Side-chain swaps in an antibody against superoxide dismutase

The target is a protein annotated as superoxide dismutase, or possibly one domain of it. Its site combines a helical surface with the end of a strand and the loop that follows. The binder is an antibody Fv, made of the heavy and light variable domains VH and VL.

Target sequence: MKLLCLDIPQPGASLEKYQPHMLDELRHTWQLYKDGIVRDIYFRQDRPGVVIIAECESVEAARQVLGEFPLAKAGLIGWDVIPLGAFHWEALFAPGNA

Starting design: VH: EVQLVQSGAEVKKPGSSVKVSCKASGGIFILSSFSWVRQAPGQGLEWMGAINAMDGTTNYAQKFQGRVTITADESTSTAYMELSSLRSEDTAVYYCARTEYQFREFDYWGQGTLVTVSS VL: NFMLTQPHSVSESPGKTVTISCTRSSGSITDQFVQWYQQRPGSAPTTVIYENDERPSGVPDRFSGSIDSSSNSASLTISGLKTEDEADYYCQSYDLDNRVYIFGGGTKLTVL

In silico complex, binder last:
């Protein structure tokens, strides 16, 4: 199942508190990418944060895997996990619309 | 914990070039972007450009496009700024400053390098 | 590029409160975070506020930042002024469309 995952800064989060975890955060991201769990990852340009497209068995599986990120374990971020489905392009190709 | 140490003051003639170094210690070099910010005597801060140390991507202020080159050397944890075709109005203190990747704060600054351009 | 406009100078007595404004010329002040730097003569700038209203470790809580979207501005407020606060203050933001950093013109704070 595909999921959109957004990091949620927690109260008291700051750049200073992120700094000690940043290398381990990168290493963890790389491991999940190699494992096929992280399919796409992007840095946000409106605020510090990431957008992850993940592949997991369920929303619960995704939450457990994402909870192992160093920043999440330190209580500095949470995760918003949104299950995704295919876009219904077929509406464009219904008789009389195309 | 992060420290930026710049090369020493320089005196240059008009039409020449200057290359200023900025050695970073502490932190993680490839997770940083390095900006160069200058300040003419009695004037404000002027951003010149930046390099992302991870991928070598650069961005320059339009005023300096074509005259400034910013580079980074991961093996020495050093960023460089080269300004060519120097003029008297390029006399300034040149600072390097760091941002942590995707953040917009200059959280650490070098001590500054005075470049004097005179005949 | 947008501009950030600051007053050239402000002054106030020790123990009082001063506010330094930073007005964005085009686009919204809320589009990108605003930082504030203090610079003493002969020294590099140091951060006093980042991400609109956050204080780095070691910056006294008498320094505060705020955003006013109705006037399209940011403000640095310094309460309980001390003579050591006498410095130049710069606001800074980021122009995402042009991928450049923008500094305000700077404000000289005098503590009389």

Every structure here is computed, and each statement about binding rests on an assessment of the modelled interface, with nothing measured. Numbering runs sequentially along each chain, not by an antibody scheme. Binder residues are marked VH or VL, and unmarked residues are the target's.

The helical surface presents L15, E16, Y18, Q19, M22, L23 and L26, just after A13 and S14. F43 lies on the strand, and the loop runs from R44 to G49. At the start, CDR-H3 spans both regions, CDR-H1 rests on M22 and L23, CDR-L1 and CDR-L3 meet the loop, and CDR-L2 reaches E16. Each variant is made from the running best and compared with it, beginning with this design.

VH Y101T, in CDR-H3, leaves predicted binding about the same. The tyrosine lies against F43, and the much smaller threonine does too, so this contact does not seem to need an aromatic ring. The starting design remains the running best.

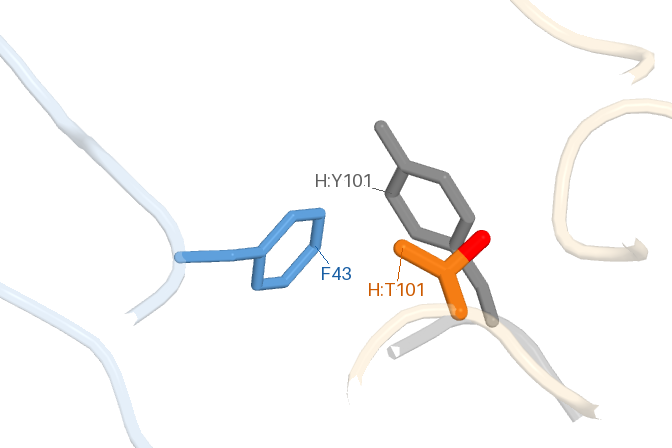
VH Y101T beside target F43, with the old side chain in gray, the new one in orange and the target in blue. Each close-up shows one of several predicted models, with close polar atoms joined by dashes; the text counts only contacts that most of the models share.

VH L31I, in CDR-H1, makes little difference to the modelled interaction. Leucine rests on M22, whereas isoleucine, which branches closer to the backbone, only grazes L26. The M22 contact from this position appears dispensable, and the swap is not kept.

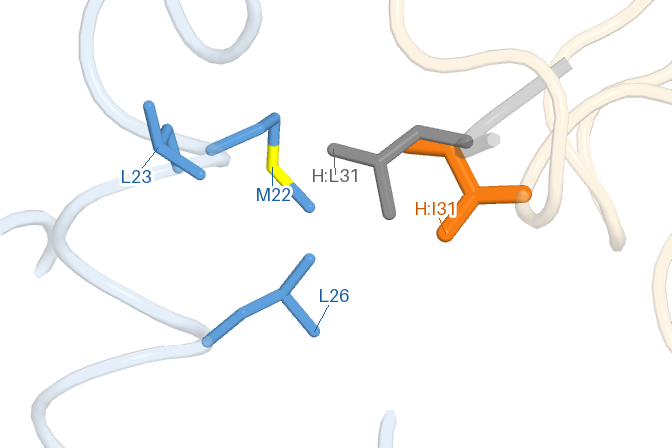
VH L31I with target M22, L23 and L26.

VH D107M, in CDR-H3, is predicted to improve binding. Aspartate brushes L15 and Q19, and methionine only brushes L15, so direct contact explains little. The additions come elsewhere: VH Y108 hydrogen-bonds to Q19, VL Y50 hydrogen-bonds to S14, and VL E51 settles against S14. Removing a charge beside the hydrophobic L15 may let the surrounding residues fit more closely. This variant becomes the running best.

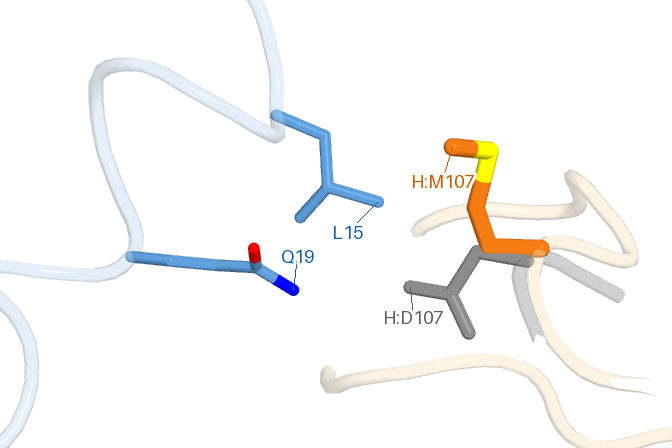
VH D107M near target L15 and Q19.

VH Q102N in CDR-H3, together with VL E54I in CDR-L2, gives a large predicted loss. Beforehand, the glutamine lies against F43 and P48, and the glutamate against S14. Afterward the antibody cannot be placed reliably, leaving no new contacts to interpret. This variant alone cannot separate the two swaps, and neither is kept.

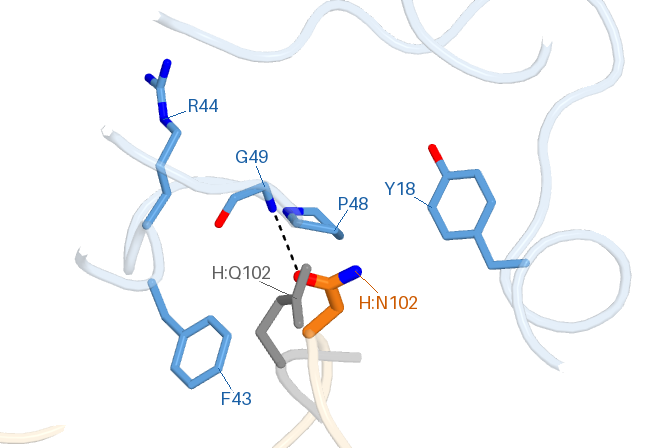
VH Q102N among target Y18, F43, R44, P48 and G49.

With VH Y101R, the antibody is predicted to bind far worse. In the running best this tyrosine leans on M22, while the arginine variant has no dependable pose. Threonine is tolerated here in the starting design, so the trouble may be a long, charged side chain beside a hydrophobic patch, more than the missing ring. Tyrosine stays.

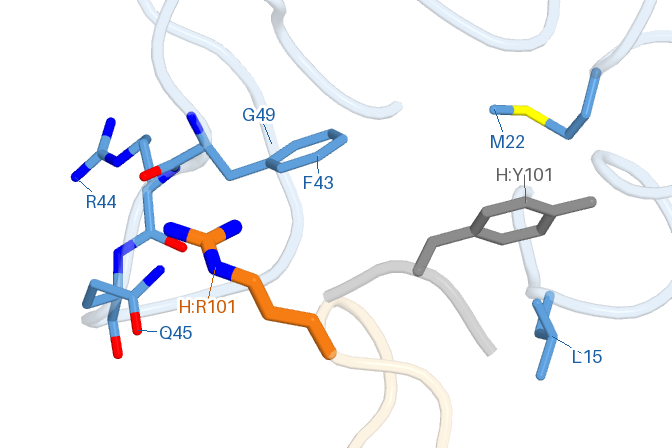
VH Y101R laid onto the earlier design's pose, with target L15, M22, F43, R44, Q45 and G49.

VL Y50Q, a framework swap, is about neutral for predicted binding. Tyrosine sits against S14 and hydrogen-bonds to it, while glutamine hardly reaches it. VL E51 also loses its hold on S14 and the L15 backbone. However, VH M107 gains contact with L15 and E16, and VL Q32 moves its hydrogen bond from the D46 backbone to that of Q45. These changes may roughly cancel, and the running best is unchanged.

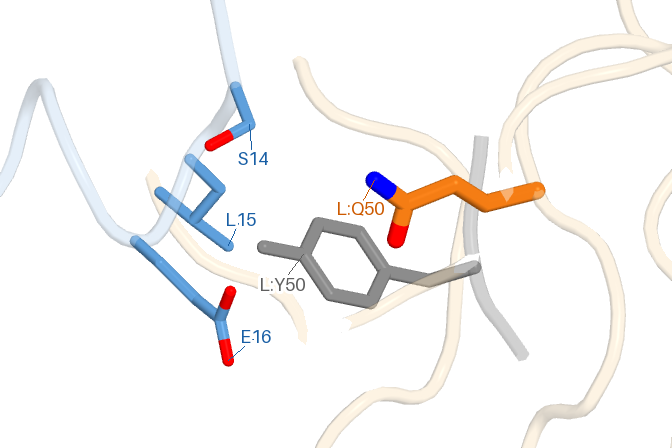
VL Y50Q beside target S14, L15 and E16.

VL E54I on its own makes the modelled interaction much weaker. Glutamate rests on the small, polar S14, and with isoleucine no reliable pose emerges, so the contacts offer no clear cause. The swap is dropped. It could by itself account for the loss seen when it is paired with VH Q102N.

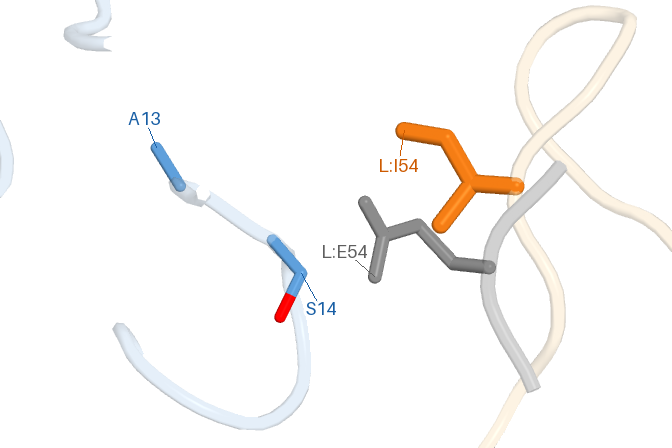
VL E54I next to target A13 and S14.

VH R104Q, in CDR-H3, is predicted to impair binding severely. Arginine donates a hydrogen bond to the backbone of Q45, and the variant's placement is uncertain. Glutamine can also donate hydrogen bonds, but it is shorter and neutral, so reach or charge may matter here, close to the acidic D46. Arginine is retained.

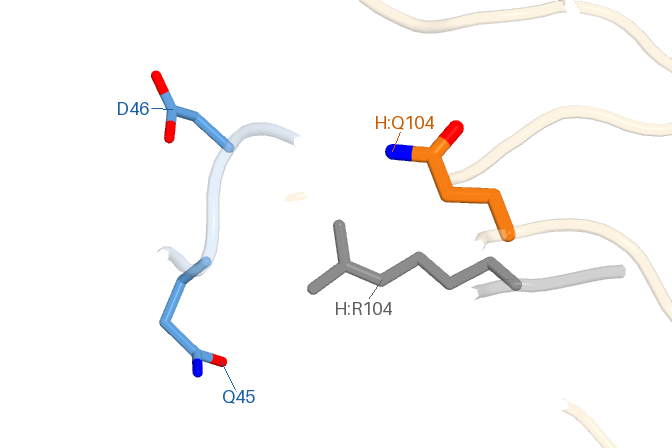
VH R104Q with target Q45 and D46.

VH R104K yields a far poorer predicted binder. Lysine preserves the positive charge, yet the arrangement with a bond to the Q45 backbone gives way to an unreliable pose. Charge alone thus seems insufficient, which points to arginine's length and its flat guanidinium group. The running best stands.

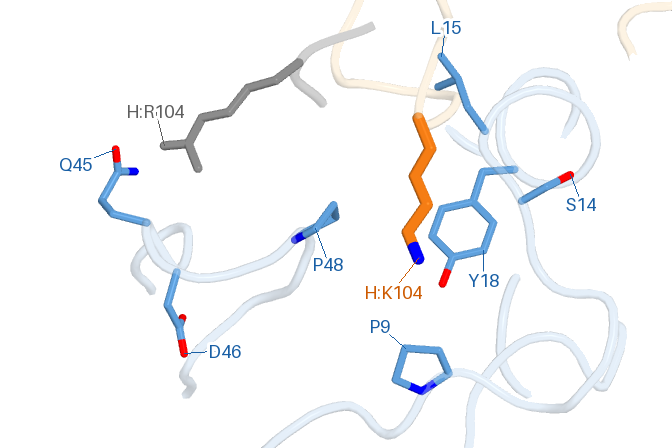
VH R104K laid onto the earlier design's pose, with target residues including L15, Y18, Q45, D46 and P48.

VH R104L brings a large predicted loss and is set aside. A leucine side chain cannot hydrogen-bond to Q45 at all, and again there is no trustworthy pose. Neither a polar, a positive nor a hydrophobic replacement has matched arginine, suggesting that its particular bonding geometry matters.

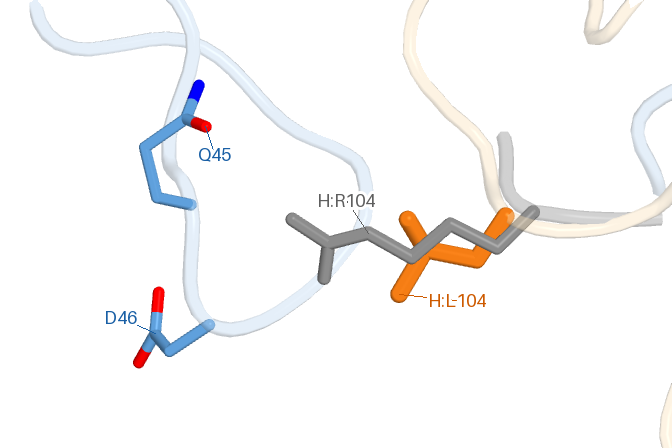
VH R104L near target Q45 and D46.

VL E51K in CDR-L2 and VL L96N in CDR-L3 together weaken the modelled interaction. The glutamate touches S14 and hydrogen-bonds to the L15 backbone, while lysine bonds to the A13 backbone instead. The leucine lies against Q45, while asparagine only skims Q45 and D46. The pose shifts: VH I28 gains M22 and L26, and VH L31 gains F43, but VL Q32 loses its bond to D46, VL F33 leaves P48 and VL E54 leaves S14. The added VH contact apparently fails to make up for the looser VL, though neither swap can be singled out. Both are discarded.

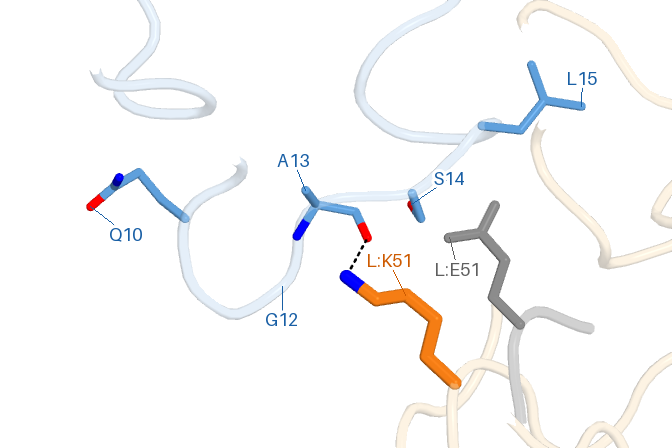
VL E51K with target Q10, G12, A13, S14 and L15.

VH Q102N with VH E105V, both in CDR-H3, produces a predicted gain. Asparagine keeps the glutamine's contact with F43 and P48 and adds hydrogen bonds to the backbone of R44, R47 and G49. Being one carbon shorter, it may hold its amide at a better distance from the loop. Valine, like the glutamate before it, only grazes L15, though it removes another charge near that leucine. Elsewhere, VH M107 closes onto L15, VL Y50 trades its S14 contacts for a bond to the L15 backbone, and VL Q32 switches from the D46 backbone to that of Q45. The asparagine's bonds are an appealing explanation, but the gain belongs to the pair, and both enter the running best.

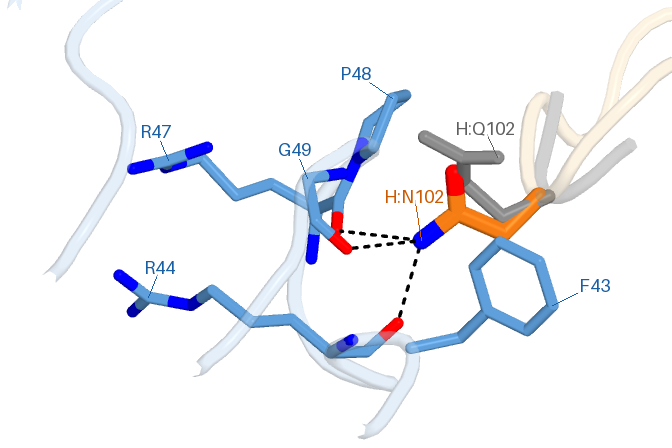
VH Q102N with target F43, R44, R47, P48 and G49.

Combining VH G27T in CDR-H1 with VL P56N in CDR-L2 is predicted to impair binding. The VH position has no stable target contact before or after, and the VL position only brushes E16 either way. VH L31 gains L26, while VH E100 exchanges its contact with L15 for a hydrogen bond to Q19. Glycine and proline both influence backbone shape, so altered loops are a possible cause, but the contacts do not settle it. Neither swap is carried forward.

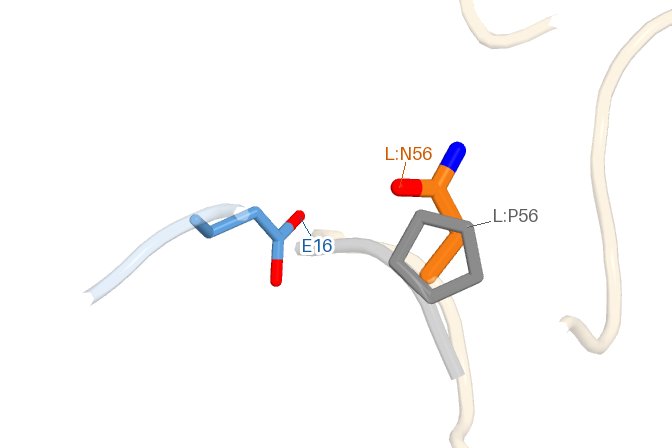
VL P56N beside target E16.

With VH F103I, in CDR-H3, the modelled interaction gets much weaker. Phenylalanine touches L15, Y18 and P48, bridging the helical surface and the loop. Isoleucine keeps L15 and P48 but misses Y18. Although VH L31 gains L26, VH E100 loses L15, and VH N102 loses both P48 and its bond to G49. Hydrophobic character alone seems inadequate, and the broad ring probably helps position its neighbors. Phenylalanine stays.

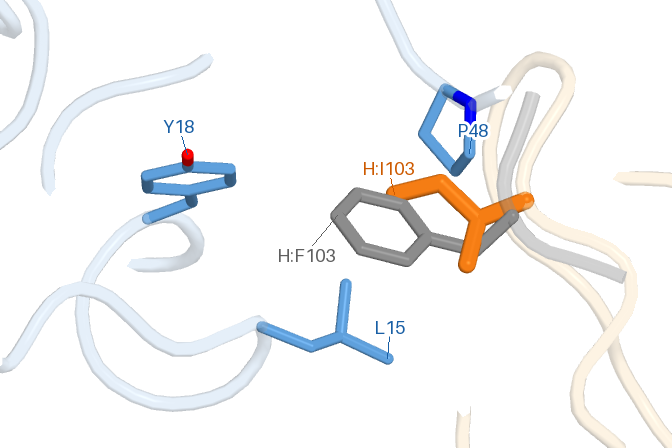
VH F103I among target L15, Y18 and P48.

VH R104P, paired with VL Q32M in CDR-L1, is predicted to bind far worse. The arginine now hydrogen-bonds to both the backbone and side chain of Q45, and the glutamine to its backbone. Proline and methionine cannot replace those bonds and make only glancing contact. VH N102 also loses P48 and its bond to R44, and VH E100 loses L15, while VH L31 gains F43 and VH F103 gains R47. The result fits the other arginine replacements, though the methionine's share is unknown. The pair is not kept.

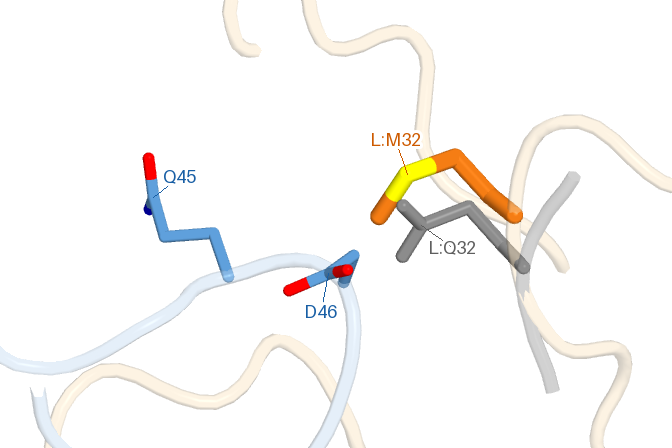
VL Q32M with target Q45 and D46.

VL E54I, made on the present running best, is predicted to improve binding. Here the glutamate only skims A13, and isoleucine lightly touches A13 and S14, too small a difference to explain the gain. The same swap gives a large predicted loss before VH Q102N and VH E105V are in place, when the glutamate still rests on S14. Perhaps the altered CDR-H3 makes the complex less dependent on that contact. A swap's effect can evidently reverse with its background, and this variant becomes the running best.

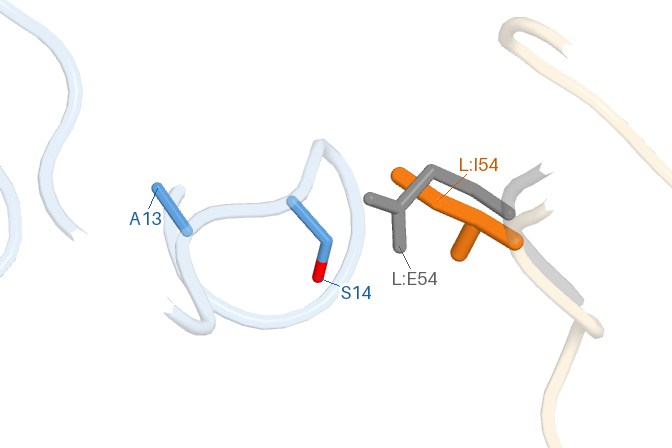
VL E54I beside target A13 and S14.

VH E100D, in CDR-H3, with VL Q32M gives a large predicted loss. The glutamate lies along L15 and the glutamine bonds to the Q45 backbone, but the variant cannot be positioned with confidence. Aspartate has less reach, and methionine lacks a side-chain hydrogen-bond donor, so either or both could be responsible. Both are dropped.

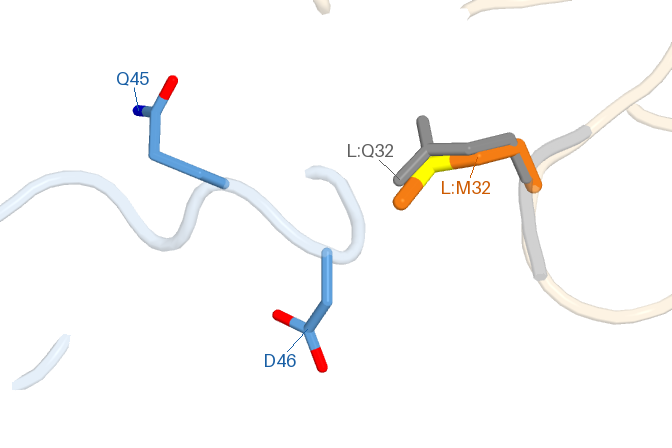
VL Q32M laid onto the earlier design's pose, with target Q45 and D46.

VH A53P, in CDR-H2, leaves the modelled interaction essentially unchanged. Neither alanine nor proline makes lasting contact with the target, which probably explains the indifference. The swap is not adopted.

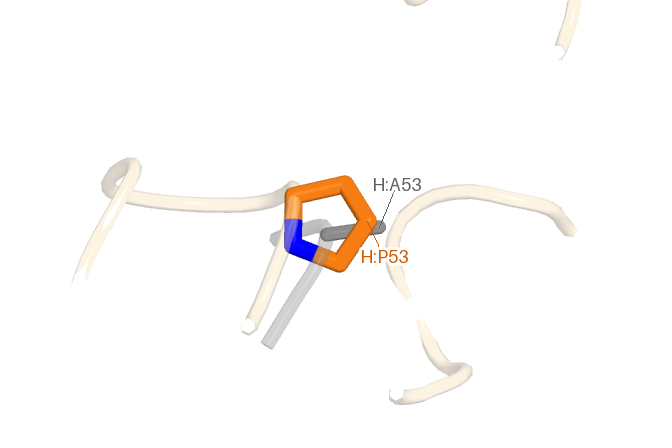
VH A53P, with no target residue close enough to be drawn.

The best design overall carries VH Q102N, VH E105V, VH D107M and VL E54I. It is predicted to bind far better than the start, and its interface is modelled with confidence.

Final design: VH: EVQLVQSGAEVKKPGSSVKVSCKASGGIFILSSFSWVRQAPGQGLEWMGAINAMDGTTNYAQKFQGRVTITADESTSTAYMELSSLRSEDTAVYYCARTEYNFRVFMYWGQGTLVTVSS VL: NFMLTQPHSVSESPGKTVTISCTRSSGSITDQFVQWYQQRPGSAPTTVIYENDIRPSGVPDRFSGSIDSSSNSASLTISGLKTEDEADYYCQSYDLDNRVYIFGGGTKLTVL

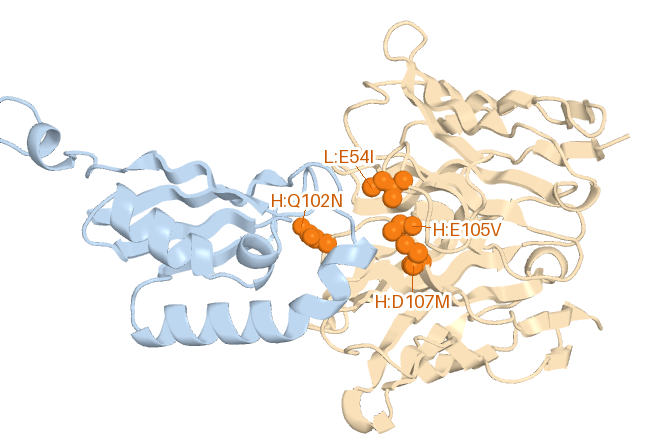
The whole final complex, with the target in pale blue, the binder in pale orange and the side chains that differ from the start as orange spheres.

For this target, the predictions favor a CDR-H3 that covers the hydrophobic surface while hydrogen-bonding to the loop backbone. That means an aromatic ring at VH 103 to span L15, Y18 and P48, and arginine at VH 104 to engage Q45. It also means asparagine at VH 102, favored in company with valine at VH 105, lying against F43 and P48 and bonding in the final model to R44 and G49. VH E100 and VH Y101 lie along L15, with the tyrosine also reaching M22, and methionine is preferred to aspartate at VH 107.

Around that center, VH I28 and VH L31 cover L23 and L26. VL Q32, VL F33 and VL L96 hold the loop, while VL Y50 and VL S57 meet L15 and E16. Isoleucine at VL 54 is favored only with the altered CDR-H3. The predictions argue against arginine at VH 101, trading the VH 103 ring for a smaller branched side chain, and replacing VH R104, even with lysine. More tentatively, since these swaps come only in pairs, they argue against shortening VH E100 or disturbing VH G27, VL Q32, VL E51, VL P56 and VL L96.